Engineer: The target is a disease resistance R13L4/SHOC-2-like LRR domain-containing protein from Acereae.

Target sequence: MSLTDLELSYNHFTDSIPPSIGSMRYLKALYLNNNNLSGSIPTEIGKLMSLTDLELSDNWFTGSVPPSIDNLCNLSILYLHRNNISSSIPVKIGNLMSLTDLELSYNHFTSSIPPPIGSMQ

Starting minibinder: LNDIELELPGWFEIYIYTIPNENGDYDYLIIVEYAKRPDEDEEEPYYDKEEIDNKIEEQIKKIADENGYDAEILKKASGRHSDSVFFVLKKKQ

Structure prediction before any mutation:
Amino acid sequence: MSLTDLELSYNHFTDSIPPSIGSMRYLKALYLNNNNLSGSIPTEIGKLMSLTDLELSDNWFTGSVPPSIDNLCNLSILYLHRNNISSSIPVKIGNLMSLTDLELSYNHFTSSIPPPIGSMQ
Amino acid sequence: LNDIELELPGWFEIYIYTIPNENGDYDYLIIVEYAKRPDEDEEEPYYDKEEIDNKIEEQIKKIADENGYDAEILKKASGRHSDSVFFVLKKKQ
């Protein structure tokens, strides 16, 4: 059986997503929403080049959304709402051509304001 | 463009990021995430989406124009509880 869908939503899983998730390169859907997962989302998520659905909402994730998520050119659904994620949103996420479903609310995302250094306007 | 205030009926979040451009200046990426309804209770009616979308676009474009920028929509996305719109602001020629 080729593992393309990992459907583990609505469980009581704890701890973090292991970096070894990045070895599941044929994975198209990762459903981990509504668990007690914590820690950072591993940068290795960006190795899942076939991924279309990433649902991590309703957990205790912290830290930042890894910039490697910009590598997921087939990603169509990204749900991260109701976590404790902070830092900035990866700005290239708006350029993901397949992305149509997005939810980021109920987190601690921040804006950035540029320093005036090097401006020659 | 350090501070953007919108008038919308429900909750919303605005994220402002800078993108270095080829002129040695900055473009802006503005992400507006906004509620579909007054309360996340699924029994509450949705806001009039067309009215809200128009209000967001009109307000962002007005602010951009007043500051010497052209605003274009880069992307719209939907969620279960909110919608998002991404604007790119480029300095007028």
């Amino acid at each position: 059986m080729s593992l393309t869908d990992l459907e583990l939503s609505y469980n009581h899983f704890t701890d973090s997503i292991p970096p070894s998730i990045g070895s599941m390169r044929y994975l198209k859907a990762l459903y981990l929403n509504n668990n007690n997962l914590s820690g950072s989302i591993p940068t290795e998520i960006g190795k899942l080049m076939s991924l279309t659905d990433l649902e991590l909402s309703d957990n205790w994730f912290t830290g930042s959304v890894p910039p490697s998520i910009d590598n997921l050119c087939n990603l169509s659904i990204l749900y991260l709402h109701r976590n404790n994620i902070s830092s900035s949103i990866p700005v290239k996420i708006g350029n993901l051509m397949s992305l149509t479903d997005l939810e980021l609310s109920y987190n601690h995302f921040t804006s950035s304001i540029p320093p005036p250094i090097g401006s020659m306007q | 463009l350090n501070d953007i205030e919108l008038e919308l009926p429900g909750w919303f979040e605005i994220y402002i990021y800078t993108i270095p451009n080829e002129n040695g200046d900055y473009d802006y990426l503005i992400i507006v995430e906004y509620a579909k309804r007054p309360d996340e209770d699924e029994e509450e009616p949705y806001y009039d989406k067309e009215e809200i979308d128009n209000k967001i676009e009109e307000q962002i474009k007005k602010i951009a124009d007043e500051n010497g920028y052209d605003a274009e929509i880069l992307k719209k996305a939907s969620g279960r509880h909110s919608d998002s719109v991404f604007f790119v602001l480029k300095k007028k020629q």

All structures and binding effects here are computed, not measured.

The binder's Lys75, in strand 3, rests against target Gly94 and hydrogen-bonds to the backbone of Leu96 and Leu99. How is binding affected by Lys75Arg?

Analyst: Negatively, in the prediction. Arginine bonds to the target backbone at Gly94 and Leu96, losing Leu99, and binder Ile31 and Phe86 lose some packing. Its broader tip may fit less well.

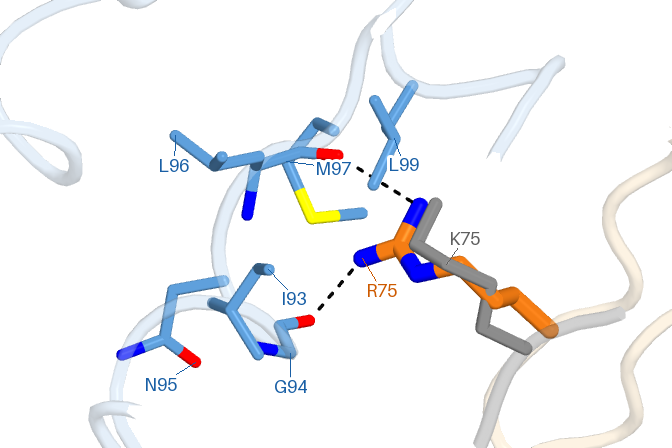
Lys75Arg near target Gly94, Leu96 and Leu99, with the old side chain gray, the new one orange and target residues blue. In every panel, a dashed line is a polar contact in that particular model; the text follows the consensus of the predictions, so the two can differ.

Engineer: In strand 1, binder Tyr15 lies against target Ile89 and Phe109. In which direction does Tyr15Gln push binding?

Analyst: Sharply downward, as modelled, with no reliable pose. A polar amide probably cannot replace an aromatic ring on this hydrophobic patch.

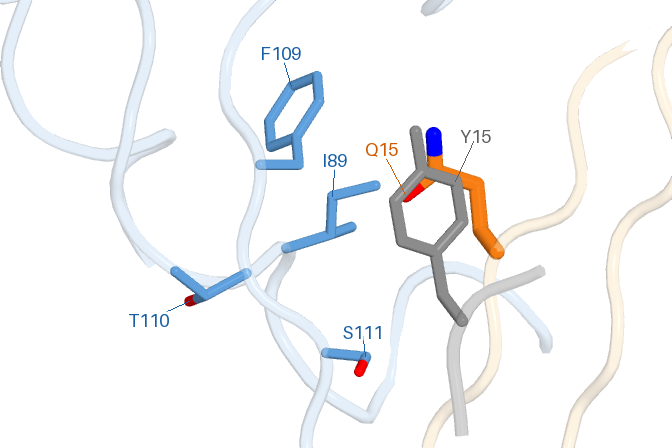
Tyr15Gln with target Ile89 and Phe109.

Engineer: Binder Asp25, in strand 2, makes no lasting target contact. Does Asp25Gly bind more tightly or more loosely than the incumbent, our best design so far?

Analyst: Neither; it is predicted to bind about as well. Glycine makes no steady contact either, and binder Thr18 leaves target Pro114 at little apparent cost.

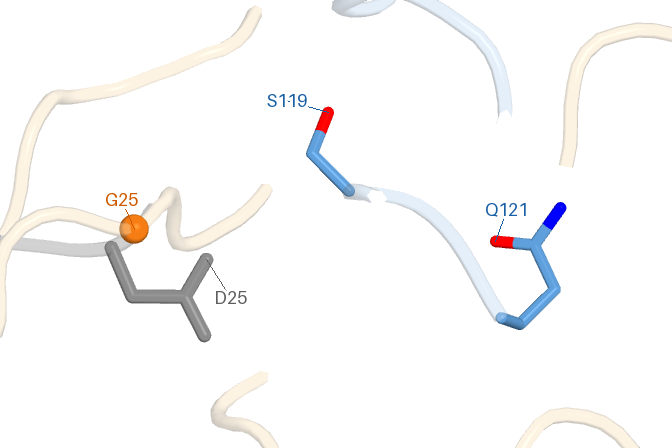
Asp25Gly with target Ser119 and Gln121.

Engineer: Binder Ile16 hydrogen-bonds through its backbone to target Ser111 and Ser112. Tyr17 touches target Ser88, Ile89, Val91 and Ser111, and bonds to the backbone of Ile89 and Thr110. Your verdict on Ile16Gln with Tyr17His?

Analyst: Looser, by prediction. Gln16 only grazes target Ile113, His17 keeps just Ile89 and Val91, and both positions lose their hydrogen bonds. Strand 1 seems less well anchored, though either mutation could be responsible.

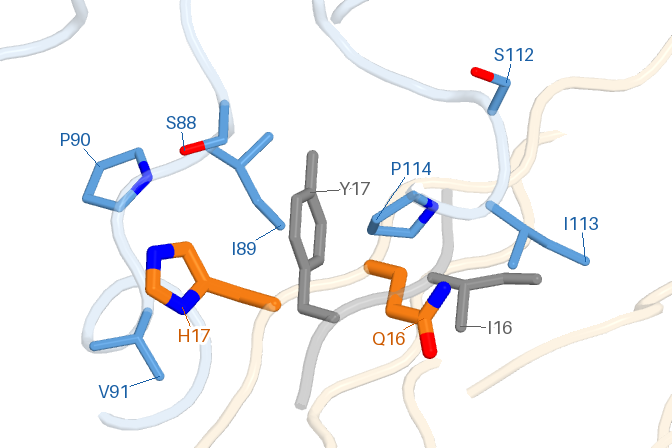
Ile16Gln and Tyr17His with target Ile89, Val91, Ser112 and Ile113.

Engineer: Binder Ser84, in strand 4, just brushes target Leu102. Is Ser84Thr neutral for binding?

Analyst: No, it is predicted to be beneficial, and this mutant becomes the incumbent. Threonine packs against Leu102, probably through its extra methyl group, and its branched side chain also suits a strand.

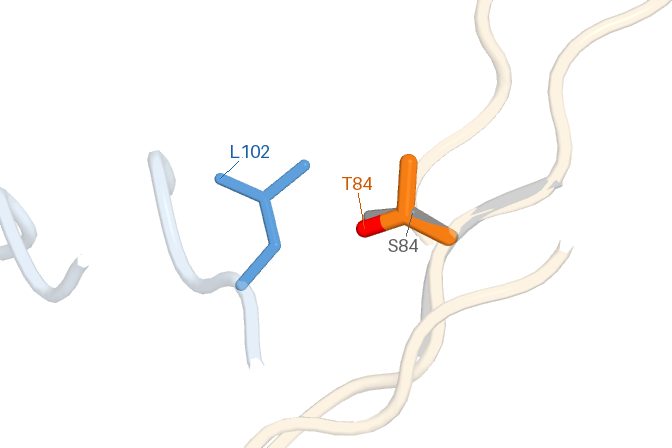
Ser84Thr with target Leu102.

Engineer: Binder Glu33, in strand 2, touches target Leu104 and Ser105 and bonds to their backbone, but sits near the like-charged Glu103. What's the binding outcome of Glu33Met?

Analyst: No meaningful predicted shift, so Glu33 stays. Methionine keeps the packing, and binder His81 gains contact with the target's own His81. Relief from repulsion may offset the lost hydrogen bonds.

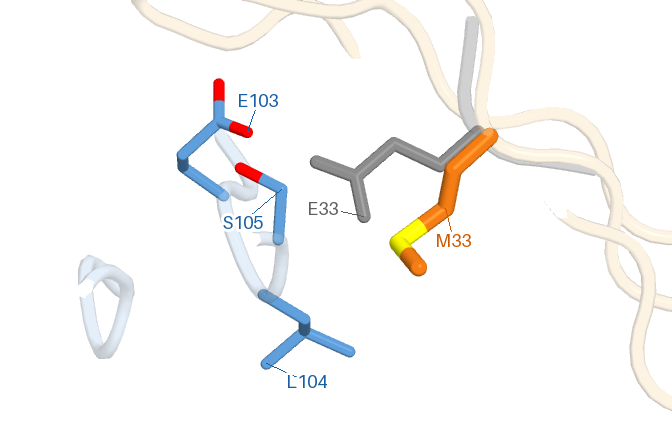
Glu33Met with target Glu103, Leu104 and Ser105.

Engineer: Binder Tyr15 covers target Ile89 and Phe109, while Ile16 makes backbone bonds to target Ser111 and Ser112. How is binding affected by Tyr15Trp with Ile16His?

Analyst: Positively, as computed, and both join Thr84 in the incumbent. Trp15 keeps the packing and adds a hydrogen bond to Phe109's backbone, plausibly through its ring NH. His16 retains the backbone bonds and leans on Ser111, while binder Glu33 gains a bond to target Ser105. Either mutation could supply the benefit.

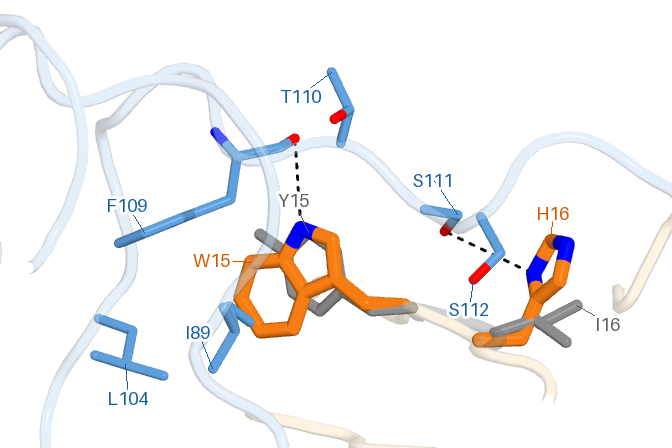
Tyr15Trp and Ile16His with target Ile89, Phe109, Ser111 and Ser112.

Engineer: Binder Tyr17 now spans target Ser88, Ile89, Val91 and Thr110 through Ser112, with hydrogen bonds to the backbone. Leu29, in strand 2, touches target Val91. Which way does Tyr17Leu with Leu29Phe push binding?

Analyst: Steeply downward, in the prediction. Leu17 loses Ser88, Thr110 and the hydrogen bonds, while Phe29 still touches Val91. Tyrosine's reach and hydroxyl probably matter, though the bulkier Phe29 may contribute.

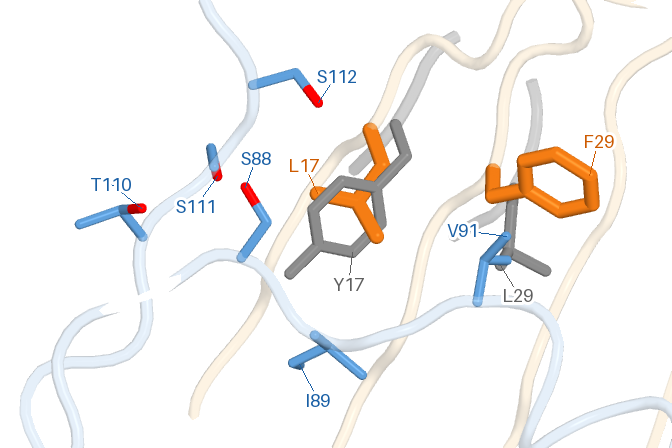
Tyr17Leu and Leu29Phe with target Ser88, Ile89, Val91 and Thr110.

Engineer: Binder Asp3 sits in a loop without steady target contact. Does Asp3Glu bind more tightly or more loosely than the incumbent?

Analyst: Its predicted binding is about equal. Glutamate keeps the charge and likewise stays off the target.

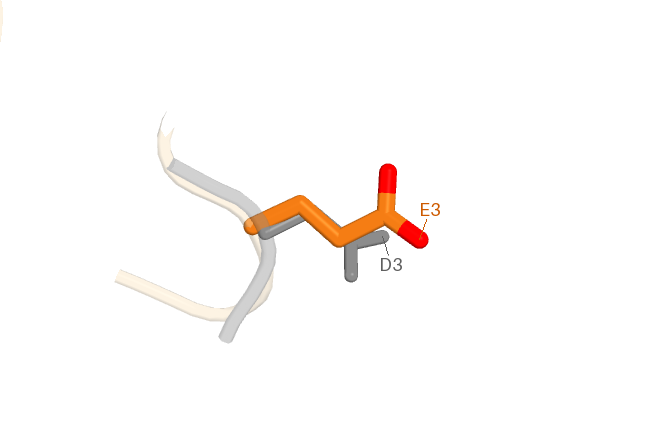
Asp3Glu, with no target residue close enough to draw.

Engineer: Binder Pro9, in a loop, has no lasting target contact; Trp15 touches target Ile89 and Phe109 and bonds to the latter's backbone. Pro9Glu with Trp15Tyr: tighter, looser or the same?

Analyst: Much looser, as modelled. Glu9 makes no steady contact, and Tyr15 keeps the packing without the bond. Binder Glu33 and His81 also lose bonds, to target Ser105 and Glu103 respectively. Tyrosine served here earlier, so losing proline's stiffness may contribute too.

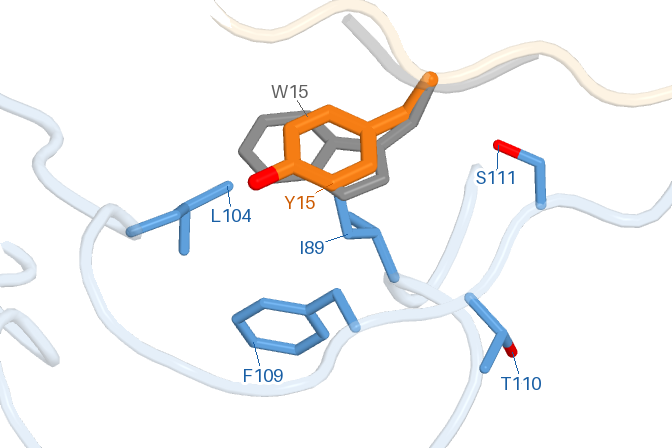
Trp15Tyr with target Ile89 and Phe109.

Engineer: Binder Lys36 is a loop residue without steady target contact, and Ala77, in strand 3, grazes target Thr100, Asp101 and Leu102. Is Lys36Pro with Ala77Leu neutral?

Analyst: No, it is predicted to be detrimental. Leu77 packs against target Leu99, Thr100 and Leu102, but binder Lys75 loses its bond to Leu99. Pro36 stays off the target but might strain its loop. Their effects cannot be separated.

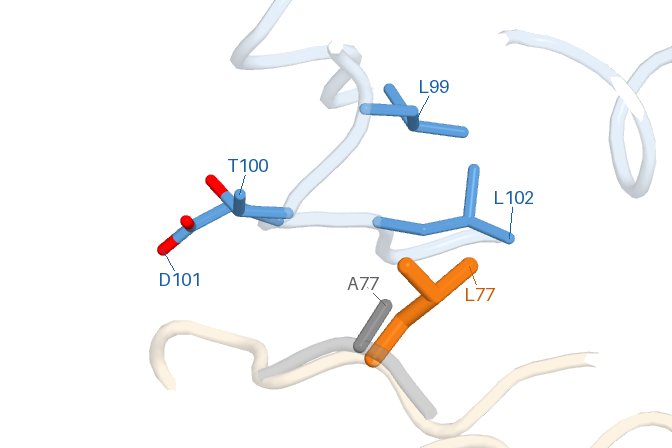
Ala77Leu with target Leu99, Thr100 and Leu102.

Engineer: Binder Thr18 makes a backbone hydrogen bond to target Ser112, and Ala77 grazes target Thr100 through Leu102. What's the outcome of Thr18Ile with Ala77Leu?

Analyst: No real change in predicted binding, so the incumbent stands. Leu77 packs as in the previous mutant, and Ile18 only brushes target Ser111. The pose shifts, moving binder Trp15 from target Ile89 toward Ser105 and Tyr106. Gains and losses may cancel, and Leu77 is apparently not always harmful.

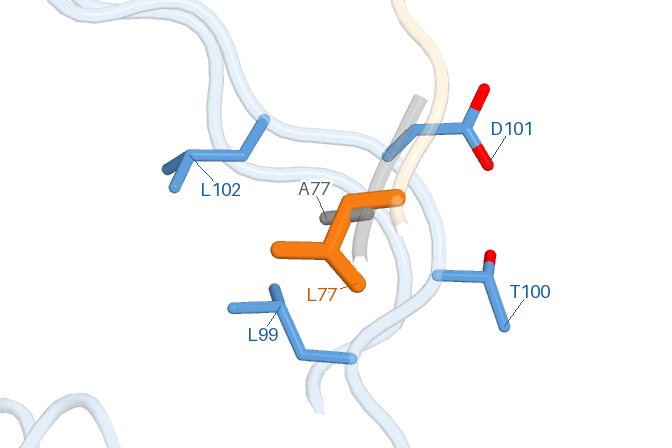
Ala77Leu with target Leu99, Thr100, Asp101 and Leu102.

Engineer: Binder Ile31, in strand 2, touches target Ile89, while Ser78, in strand 3, pairs backbone to backbone with target Thr100 and Leu102. How is binding affected by Ile31Tyr with Ser78His?

Analyst: Very negatively, in the prediction. Yet Tyr31 adds target Leu102 and Leu104, and His78 keeps the pairing. The contacts don't explain the drop.

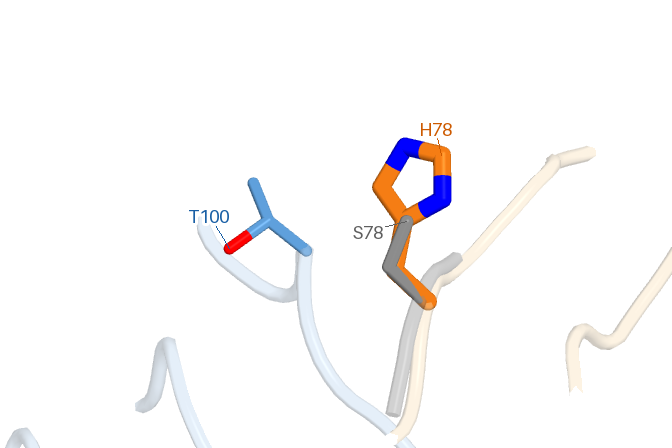
Ser78His with target Thr100.

Engineer: Neither binder Asp41, in a loop, nor Asn54, in the helix, steadily touches the target. In which direction does Asp41Ser with Asn54Asp push binding?

Analyst: Nowhere; predicted binding stays put. Both remain off the interface, and net charge is unchanged.

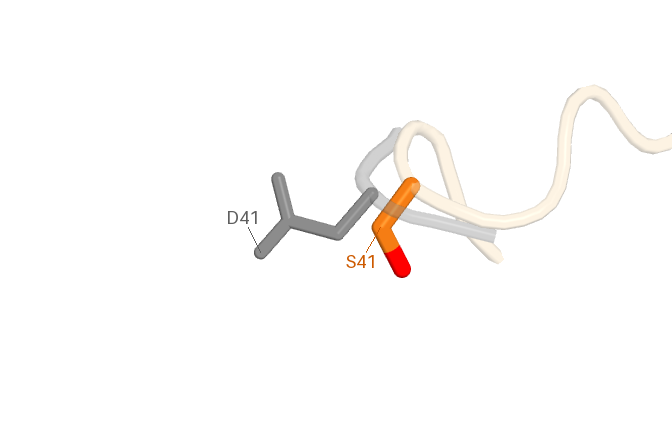
Asp41Ser, with no target residue close enough to draw.

Engineer: In a binder loop, Gly79 grazes target Tyr79, Leu102 and Glu103. Arg80 forms a salt bridge with target Glu55, rests on Tyr79 and bonds through its backbone to Glu103. Does Gly79Phe with Arg80Phe bind more tightly or more loosely?

Analyst: Far more loosely, as computed, and no dependable pose emerges. Phenylalanine cannot form the salt bridge, and a ring replacing glycine may crowd the loop. Either could suffice.

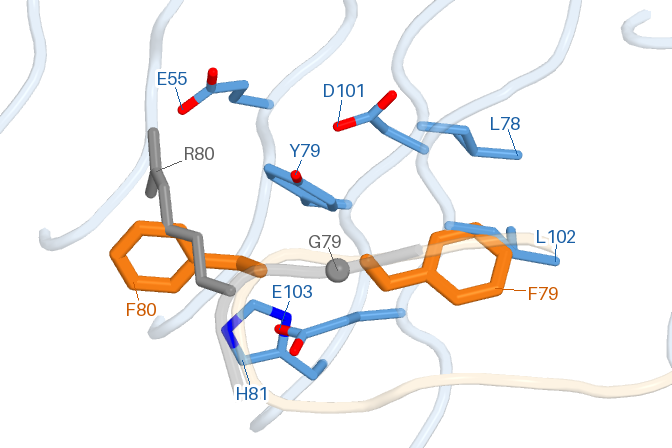
Gly79Phe and Arg80Phe laid onto the earlier design's pose, with target Glu55, Tyr79 and Glu103.

Engineer: Binder Ile14, in strand 1, lightly touches target Ser111, and Gly79 grazes target Tyr79, Leu102 and Glu103. Your verdict on Ile14Leu with Gly79Pro?

Analyst: Much looser by prediction, again without a trustworthy pose. Both mutants replacing Gly79 fare badly, suggesting this loop needs glycine's small size or flexibility, though neither isolates it.

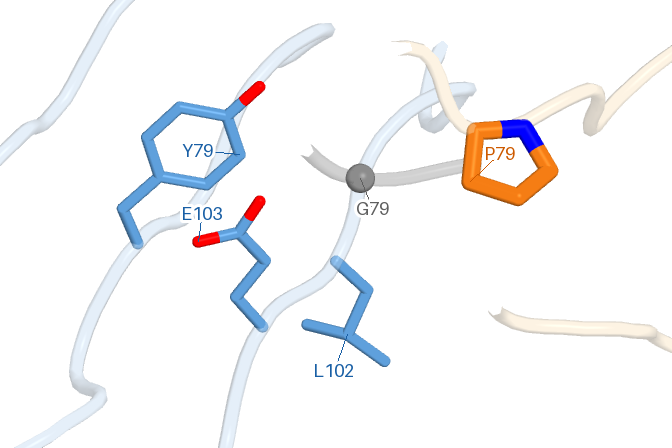
Gly79Pro with target Tyr79, Leu102 and Glu103.

Engineer: Which design is best overall?

Analyst: The one carrying Ser84Thr, Tyr15Trp and Ile16His. It is predicted to bind far better than the start, with a confidently modelled interface.

Final sequence: LNDIELELPGWFEIWHYTIPNENGDYDYLIIVEYAKRPDEDEEEPYYDKEEIDNKIEEQIKKIADENGYDAEILKKASGRHSDTVFFVLKKKQ

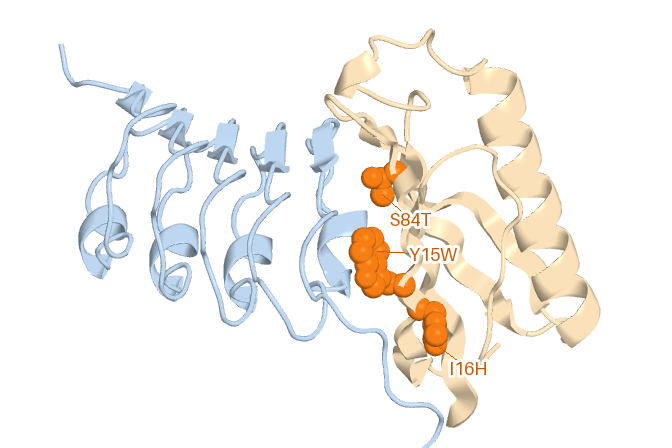
The final complex, with the target pale blue, the binder pale orange and the side chains that differ from the start as orange spheres.

Engineer: What does this target want from a binder?

Analyst: The predictions favor hydrophobic packing combined with hydrogen bonds to the target's backbone. In binder strand 1, that means an aromatic at 15 over target Ile89 and Phe109, preferably tryptophan together with His16, and Tyr17 reaching the backbone of target Ile89 and Thr110. Binder Leu29 and Ile31 cover target Val91 and Ile89, while position 33 accepts glutamate or methionine.

Further along, they favor binder Lys75 for the backbone of target Leu96 and Leu99, Ser78 pairing with target Thr100 and Leu102, and Thr84 against that same leucine. The loop between is best left with a flexible Gly79 and a positive Arg80 facing target Glu55.

They disfavor glutamine at binder position 15 and arginine at 75. On the evidence of paired mutations only, they also discourage shrinking Tyr17, replacing Pro9 or Gly79, and adding bulk at 31 and 78 together. Extra contacts alone do not ensure better predicted binding, and swapping polar residues away from the interface changes little.